Client: What are the two sequences?

Consultant: The target is a KaiC-like domain-containing protein from a Candidatus Aenigmatarchaeota archaeon: MDILHEGKNNLLIFLGTEDKYMPKIIEVLKSIDPKIKLCYVCVSTTYDDALSEFEFRGIKKKRLFFIDTLTSHYQKHRKTKTCMFVSSPANLNEIQDTMKKAIIEKGCKIVIFDSVSKLLTYTKPHSIIRLAHKIVIENTKTKTIFILLKSDNIPQEENKQLIKDLAMFADKVIDLDASLIL

The starting design is a 69-residue minibinder: SLLERIERVIEEVATAGSEEARDVKAEQFLNLMDEYSEEGATKEELKGLYKRFFDALDEAERRAERRQQ

Predicted starting complex, target first:
């Protein structure tokens, strides 16, 4: 839990396995002060699916604000107070701008990207690493969590490069598969 | 040296006039950084080179955008 209070770069990496990581992420989110507002960036799933999963597992909607990168790509979505929609997961500039709005206008203090590895489906590693660099240099009081996945559904060489390079910017890399504290 | 090659790529991205040329330099930069890390470059050295590269890339993009207005 104290991992959110350590470090100077405001970036943490959670490394997990695609089909197994969500229960561990939920445990982390439940351990955070319930007054802290969370921004969840939906790349692996849609806003609707992510919200349903969180409510099923006991995370209250009022704690959450969402950025949906997928839904507007293939359908129109009505406006909601709990989600902003980005036109495409490939538009990293729009995602970053929307993230800034969530921090400033919605008071989010922790941003979770689910998942950065899935961005490789839409963009190149250097663009994602550039985004991470911008997050680090903005020197905000907001912590950002990048979820990176050990997955066979994404480009493997680019994913290995991404994990290695992003670790250079992170305050800590936490392997969710090694979650048991001895 | 590997560092000299990295520094040359940083210089070249600063003058890359097209998005395609900048993408090529970014891919070259990442591959060289991987190699430099494997040779035992410190985290502080690597972070400094990332900053130099992305600053140069940002400036090259701003230059290109002004020319296309």
């Amino acid at each position: 839990m104290d991992i959110l209070h350590e470090g100077k770069n405001n970036l943490l990496i959670f490394l997990g396995t695609e089909d197994k990581y969500m229960p561990k992420i939920i445990e982390v989110l439940k351990s955070i002060d319930p007054k802290i507002k969370l921004c969840y960036v939906c790349v692996s799933t849609t806003y609707d699916d992510a919200l349903s999963e969180f409510e099923f597992r006991g995370i209250k909607k009022k704690r959450l604000f969402f950025i949906d990168t997928l839904t507007s790509h293939y359908q129109k979505h009505r406006k909601t107070k709990t989600c902003m929609f980005v036109s495409s997961p490939a538009n990293l500039n729009e995602i970053q701008d929307t993230m800034k709005k969530a921090i400033i206008e919605k008071g989010c203090k922790i941003v979770i990207f689910d998942s950065v590895s899935k961005l490789l489906t839409y963009t190149k590693p250097h663009s994602i690493i550039r985004l991470a660099h911008k997050i680090v240099i903005e020197n905000t009081k907001t912590k950002t969590i990048f979820i990176l996945l050990k997955s066979d559904n994404i480009p493997q060489e680019e994913n290995k490069q991404l994990i290695k390079d992003l670790a250079m910017f992170a305050d800590k890399v936490i392997d969710l598969d090694a979650s048991l504290i001895l | 040296s590997l560092l000299e090659r990295i520094e040359r790529v940083i210089e070249e991205v600063a003058t890359a006039g097209s998005e395609e040329a900048r993408d090529v330099k970014a891919e070259q930069f990442l591959n060289l950084m991987d190699e430099y890390s494997e040779e035992g470059a410190t985290k502080e050295e690597l972070k400094g080179l990332y900053k130099r590269f992305f600053d140069a890339l940002d400036e090259a993009e701003r230059r290109a955008e002004r020319r296309q207005q």

Client: Where do they meet?

Consultant: The binder's second and third helices face a mostly helical target patch, where nonpolar Pro125, Ile129, Met168 and Phe169 lie among His126, Arg130, His133 and Asp165. Below, residues numbered above 100 are the target's, and the rest are the binder's unless stated. All structures and binding effects here are computed, and no design has been made or tested.

Client: What do K43H and K51T do?

Consultant: Predicted binding is essentially unchanged. In helix 3, His43 gives up lysine's hydrogen bonds to the Ala167 and Ala170 backbone, while Thr51 gains one to His133. Loss and gain may cancel, and the starting design remains the parent sequence.

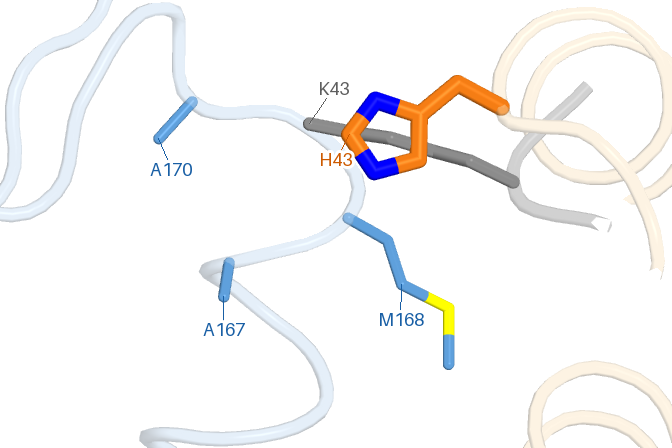
K43H near target Ala167, Met168 and Ala170, with the old side chain gray, the new one orange and target residues blue. Only one of the repeated predictions is pictured each time, with dashes for its possible hydrogen bonds; the discussion ignores those that don't recur across predictions.

Client: And D23T with A26Q, in helix 2?

Consultant: That pair ranks far lower. Thr23 only grazes His126, much as aspartate does. Gln26 adds a hydrogen bond to the His126 backbone, but Leu30 loses contact with that residue and Glu27 loses its salt bridge to Lys124. Glutamine may be too bulky for alanine's place.

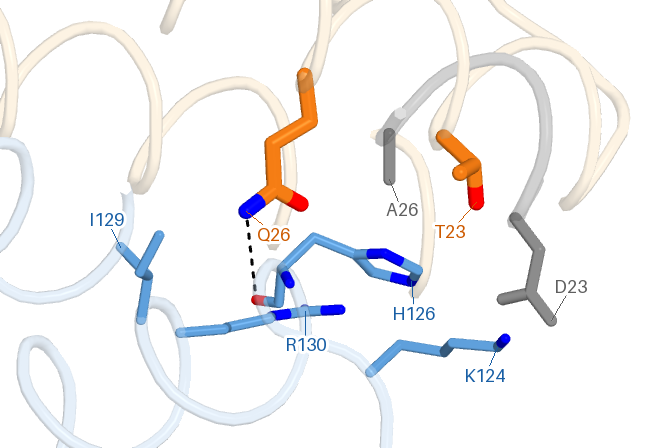
A26Q and D23T near target Lys124, His126, Ile129 and Arg130.

Client: What about D23P and L30F?

Consultant: Predicted affinity decreases sharply, and no reliable bound arrangement emerges. Proline could disturb helix 2, or phenylalanine could fit poorly where Leu30 rests against Pro125, His126 and Ile129.

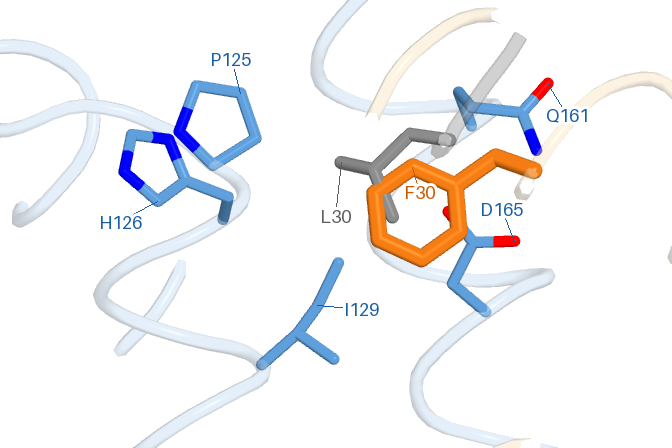
L30F near target Pro125, His126 and Ile129.

Client: How do F54Q and L57W fare?

Consultant: They score far below the parent sequence, again without a dependable placement. Phe54 in helix 3 lies against Ile129, Arg130 and His133, and Leu57 against Arg130. Glutamine probably cannot replace that broad nonpolar surface, and tryptophan may add crowding.

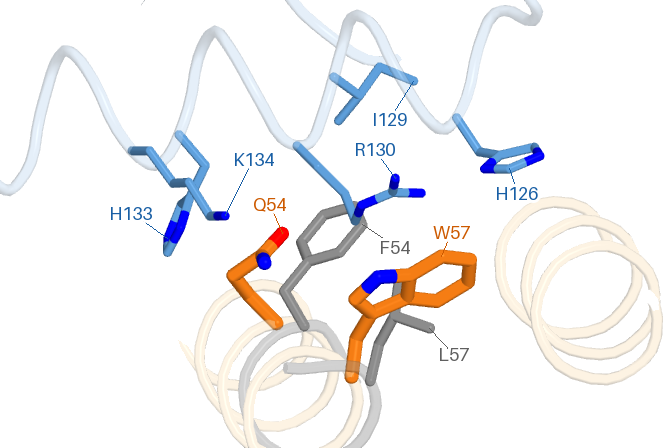
F54Q and L57W near target Ile129, Arg130 and His133.

Client: Suppose L30F comes with E61V?

Consultant: Predicted binding is greatly reduced. Phe30 keeps His126 and Ile129 but misses Pro125, and valine cannot maintain Glu61's salt bridge from helix 3 to Arg130. Either loss could matter.

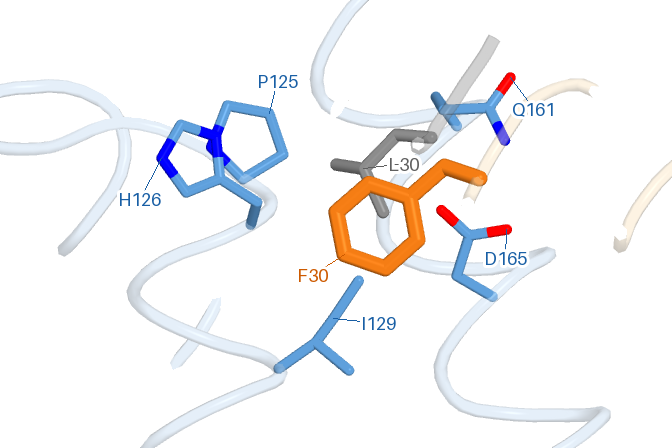
L30F near target Pro125, His126 and Ile129.

Client: What happens with M33K and Y50F?

Consultant: Predicted binding is improved, and this becomes the parent sequence. Met33 in helix 2 has no consistent partner, whereas lysine forms a salt bridge with Asp165, despite the positive Lys164 nearby. Phe50 in helix 3 keeps tyrosine's contacts with Ile129, Met168 and Phe169 and adds Asp165. Both the charge pairing and a less polar ring plausibly help, but this round cannot separate them.

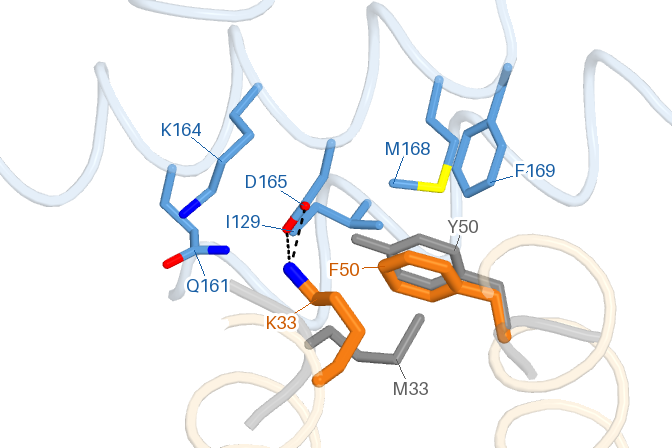
Y50F and M33K near target Ile129, Asp165, Met168 and Phe169.

Client: Building on that, L30I and D58N?

Consultant: The variant ranks much lower. Ile30 touches Gln161 instead of His126 and Ile129, suggesting that side-chain shape matters as well as greasiness. In helix 3, Asn58 touches Lys134 but swaps aspartate's salt bridge with Arg130 for a neutral hydrogen bond.

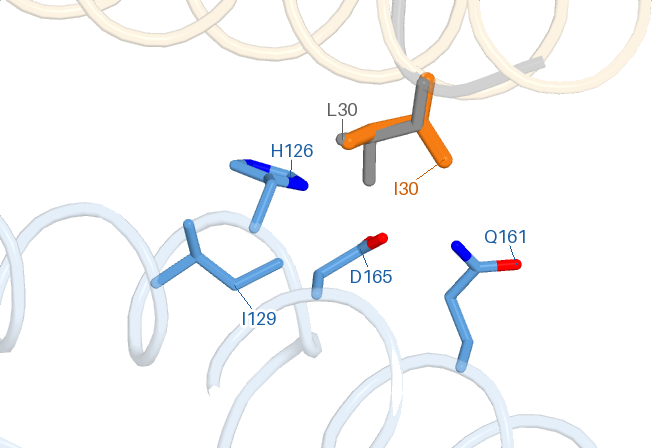
L30I near target His126, Ile129 and Gln161.

Client: What comes of D23E with A26N?

Consultant: There is a large decrease in predicted affinity. Glu23 keeps the hydrogen bond that Asp23 now makes to His126, and Asn26 adds another. The contacts do not explain the drop, though both larger replacements for Ala26 appear in much lower-ranking designs.

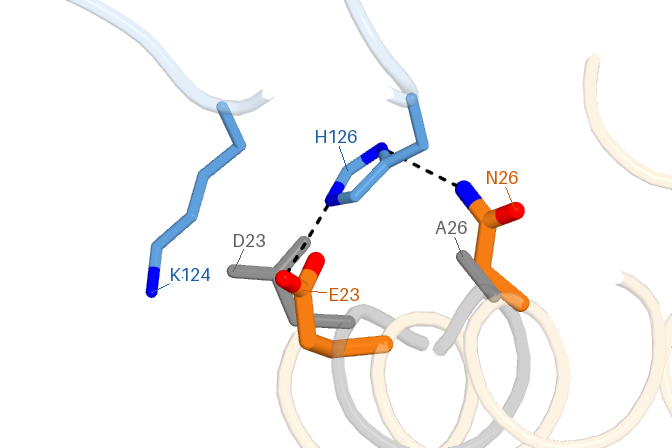
D23E and A26N near target Lys124 and His126.

Client: And E27M with F50Y?

Consultant: It scores well below the parent sequence. Glu27 only brushes Lys124 and His126, and methionine finds no lasting partner. Tyr50 keeps the ring's contacts and hydrogen-bonds to Asp165, while Leu30 loses His126. This fits a preference for phenylalanine at 50, but Met27 could also be responsible.

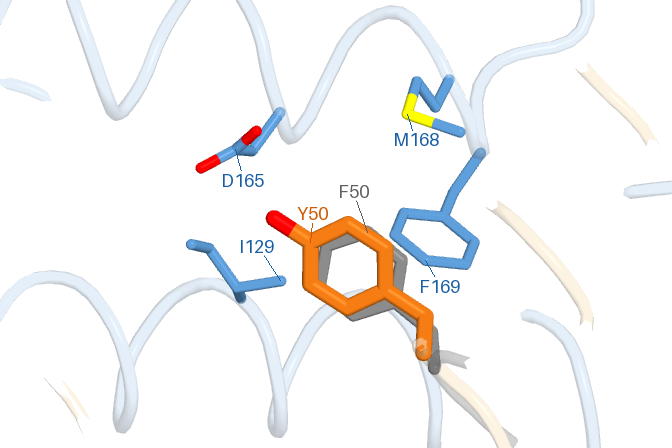
F50Y near target Ile129, Asp165, Met168 and Phe169.

Client: How about F50M and F54R?

Consultant: Predicted binding is heavily reduced, and the binder's position becomes uncertain. Both rings that flank Ile129 give way to flexible chains, and arginine brings a positive charge toward Arg130, which is likely unfavorable.

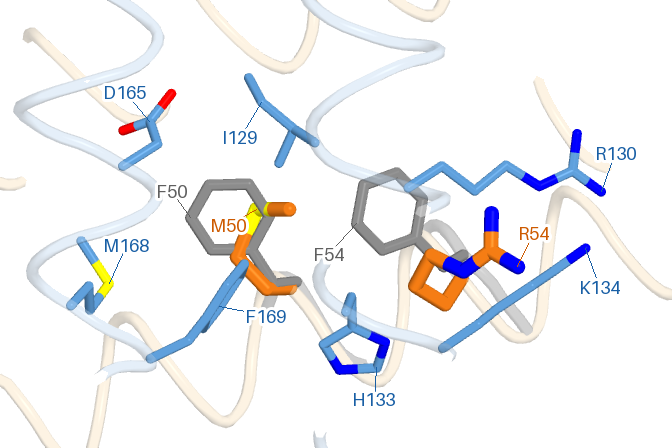
F54R and F50M, overlaid on the earlier design's pose, near target Ile129, Arg130, Met168 and Phe169.

Client: What follows from D23T and F54A?

Consultant: The design ranks far lower, with no convincing complex. Threonine replaces the aspartate that bonds to His126, and alanine is presumably too small to cover Ile129, Arg130 and His133.

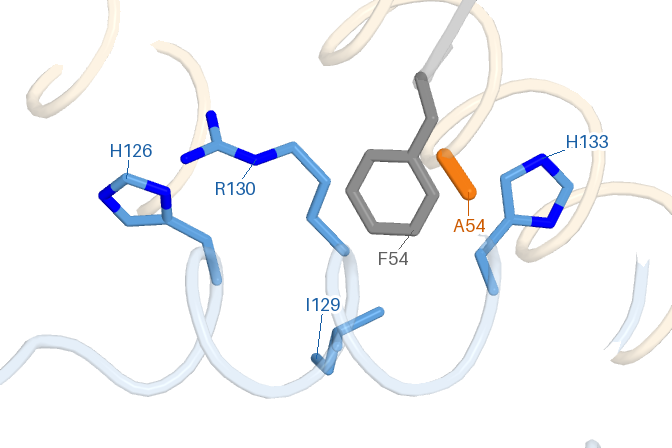
F54A near target Ile129, Arg130 and His133.

Client: And L30Y with F54S?

Consultant: Predicted affinity decreases steeply, and the binding mode is again unresolved. Both mutations put hydroxyl groups where nonpolar side chains meet Ile129. Every Phe54 replacement coincides with this uncertainty, which suggests the ring is an anchor, although each comes with a second mutation.

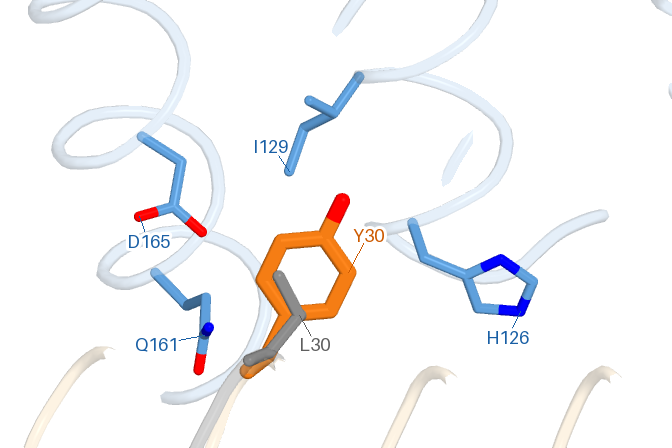
L30Y near target His126 and Ile129.

Client: What do L57Y and D58Y give?

Consultant: They score far below the parent sequence. Tyr57 stays against Arg130 and adds a hydrogen bond, while Tyr58 reaches His133, Lys134 and Ile137. The new contacts may not repay two lost salt bridges, Asp58 to Arg130 and Asp34 to Lys164.

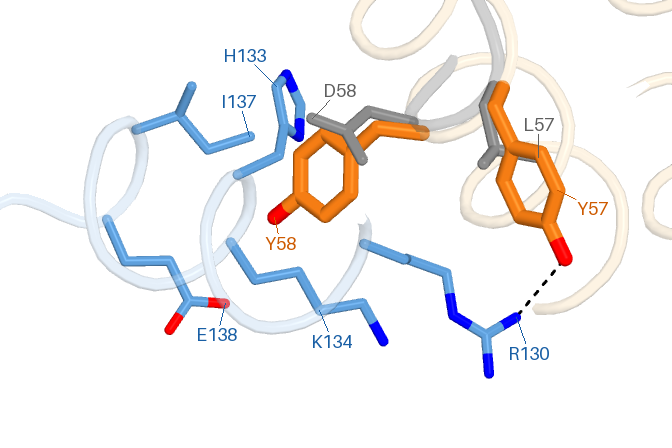
D58Y and L57Y, with the old binder overlaid on the new pose, near target Arg130, His133, Lys134 and Ile137.

Client: What about L30R and E61K?

Consultant: Predicted binding is strongly reduced. Arg30 pairs with Asp165 and touches Pro125 and Gln161, but abandons His126 and Ile129. Lys61 loses glutamate's salt bridge to Arg130, and Leu57 leaves that arginine too. Like-charge repulsion there may contribute.

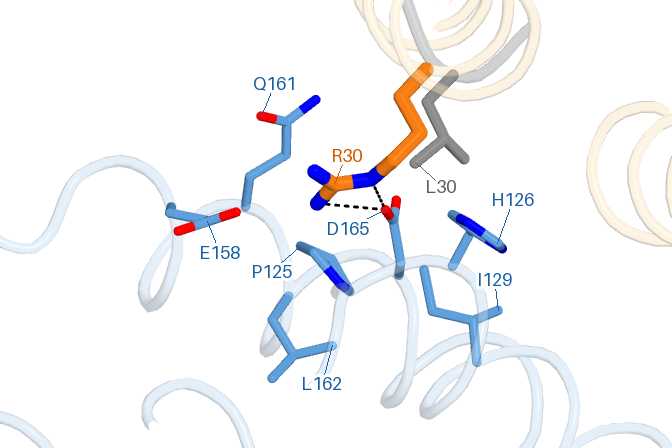
L30R near target Pro125, His126, Ile129, Gln161 and Asp165.

Client: How does D34I with K43M compare?

Consultant: It ranks lower. Met43 touches Met168 just as lysine does. Ile34 in helix 2 escapes a like-charge approach to Asp165, but forfeits aspartate's hydrogen bond to Gln161 and salt bridge to Lys164. This edge seems to suit a polar residue.

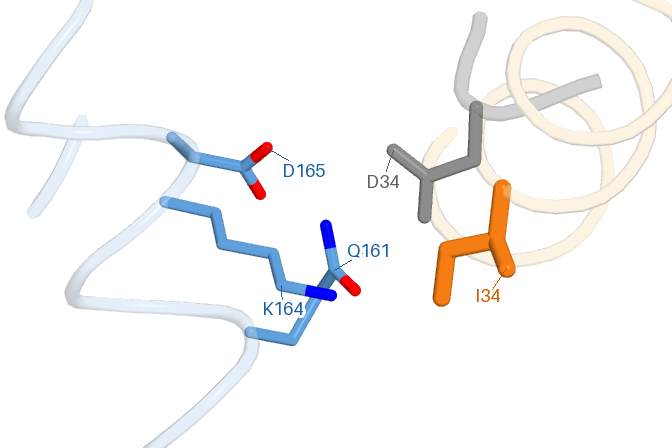
D34I near target Gln161, Lys164 and Asp165.

Client: And K33D with L46K?

Consultant: Predicted affinity decreases. Asp33 faces Asp165 with the same charge, replacing a salt bridge. Lys46 in helix 3 keeps leucine's contact with Met168 but sits near Lys164. Both probably introduce repulsion.

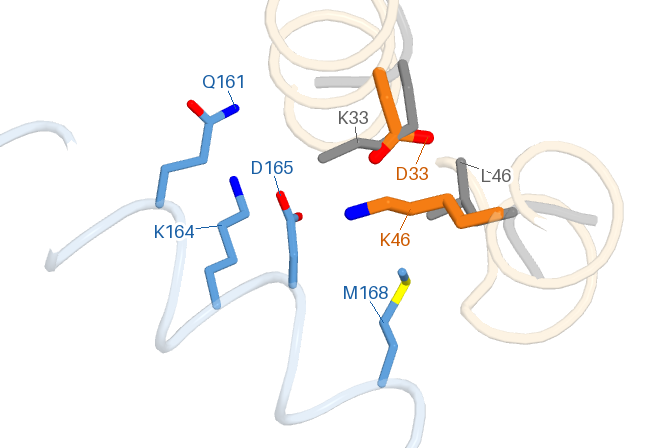
K33D and L46K near target Lys164, Asp165 and Met168.

Client: What do K51W and Q68A do?

Consultant: The pair scores above the parent sequence and is carried forward. Lys51 touches only His133, whereas tryptophan spreads across His133, Val136, Ile137 and Phe169. Phe54 also gains Phe169 and Leu30 regains Pro125, though Asp34 loses Lys164 and Asp23 its hydrogen bond to His126. Position 68 has no regular target contact before or after, so the large ring covering nonpolar surface is the likelier cause, although it is not isolated.

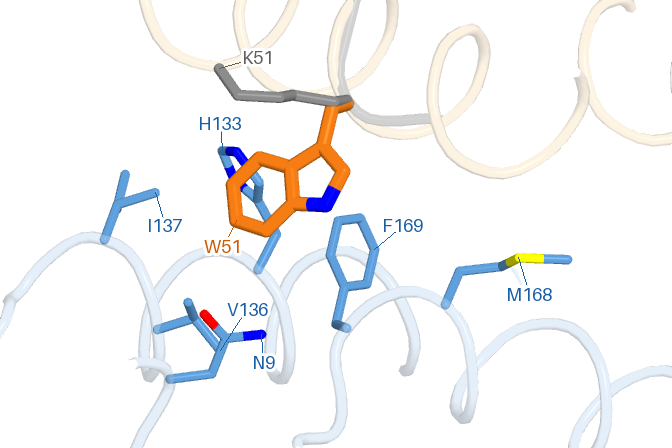
K51W, with the old binder overlaid on the new pose, near target His133, Val136, Ile137 and Phe169.

Client: Which design is best overall?

Consultant: The one carrying M33K, Y50F, K51W and Q68A. It ranks far higher than the start, and its predicted interface is confident.

Its sequence is: SLLERIERVIEEVATAGSEEARDVKAEQFLNLKDEYSEEGATKEELKGLFWRFFDALDEAERRAERRAQ

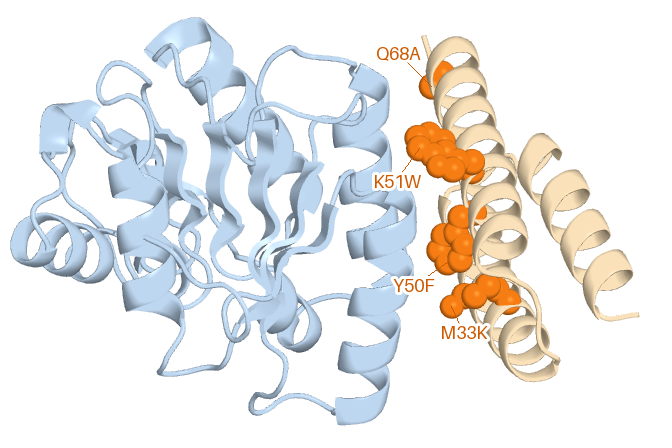
The final complex, with the target pale blue, the binder pale orange and side chains that differ from the start as orange spheres.

Client: So what does this target want from a binder?

Consultant: With the caution that all mutations come in pairs, the predictions favor an aromatic core on helix 3: Phe50 against Ile129, Met168 and Phe169, Trp51 over His133, Val136 and Ile137, and Phe54 across Ile129, Arg130 and His133. Leucines at 46 and 57 flank it. On helix 2 they favor a small Ala26 beside His126, and Leu30 against Pro125, His126 and Ile129.

Around the core they favor matched polar partners: Lys33 for Asp165, Asp34 for Gln161, and acidic residues at 23 and 61 for Arg130, with Glu61 also reaching Lys134. Asp58 is retained, though it ends up against His133.

They disfavor replacing Phe54 or Leu30, enlarging Ala26, crowding 57 and 58 with rings, and placing like charges opposite Arg130, Lys164 or Asp165. An extra hydrogen bond alone is no sign of better predicted binding.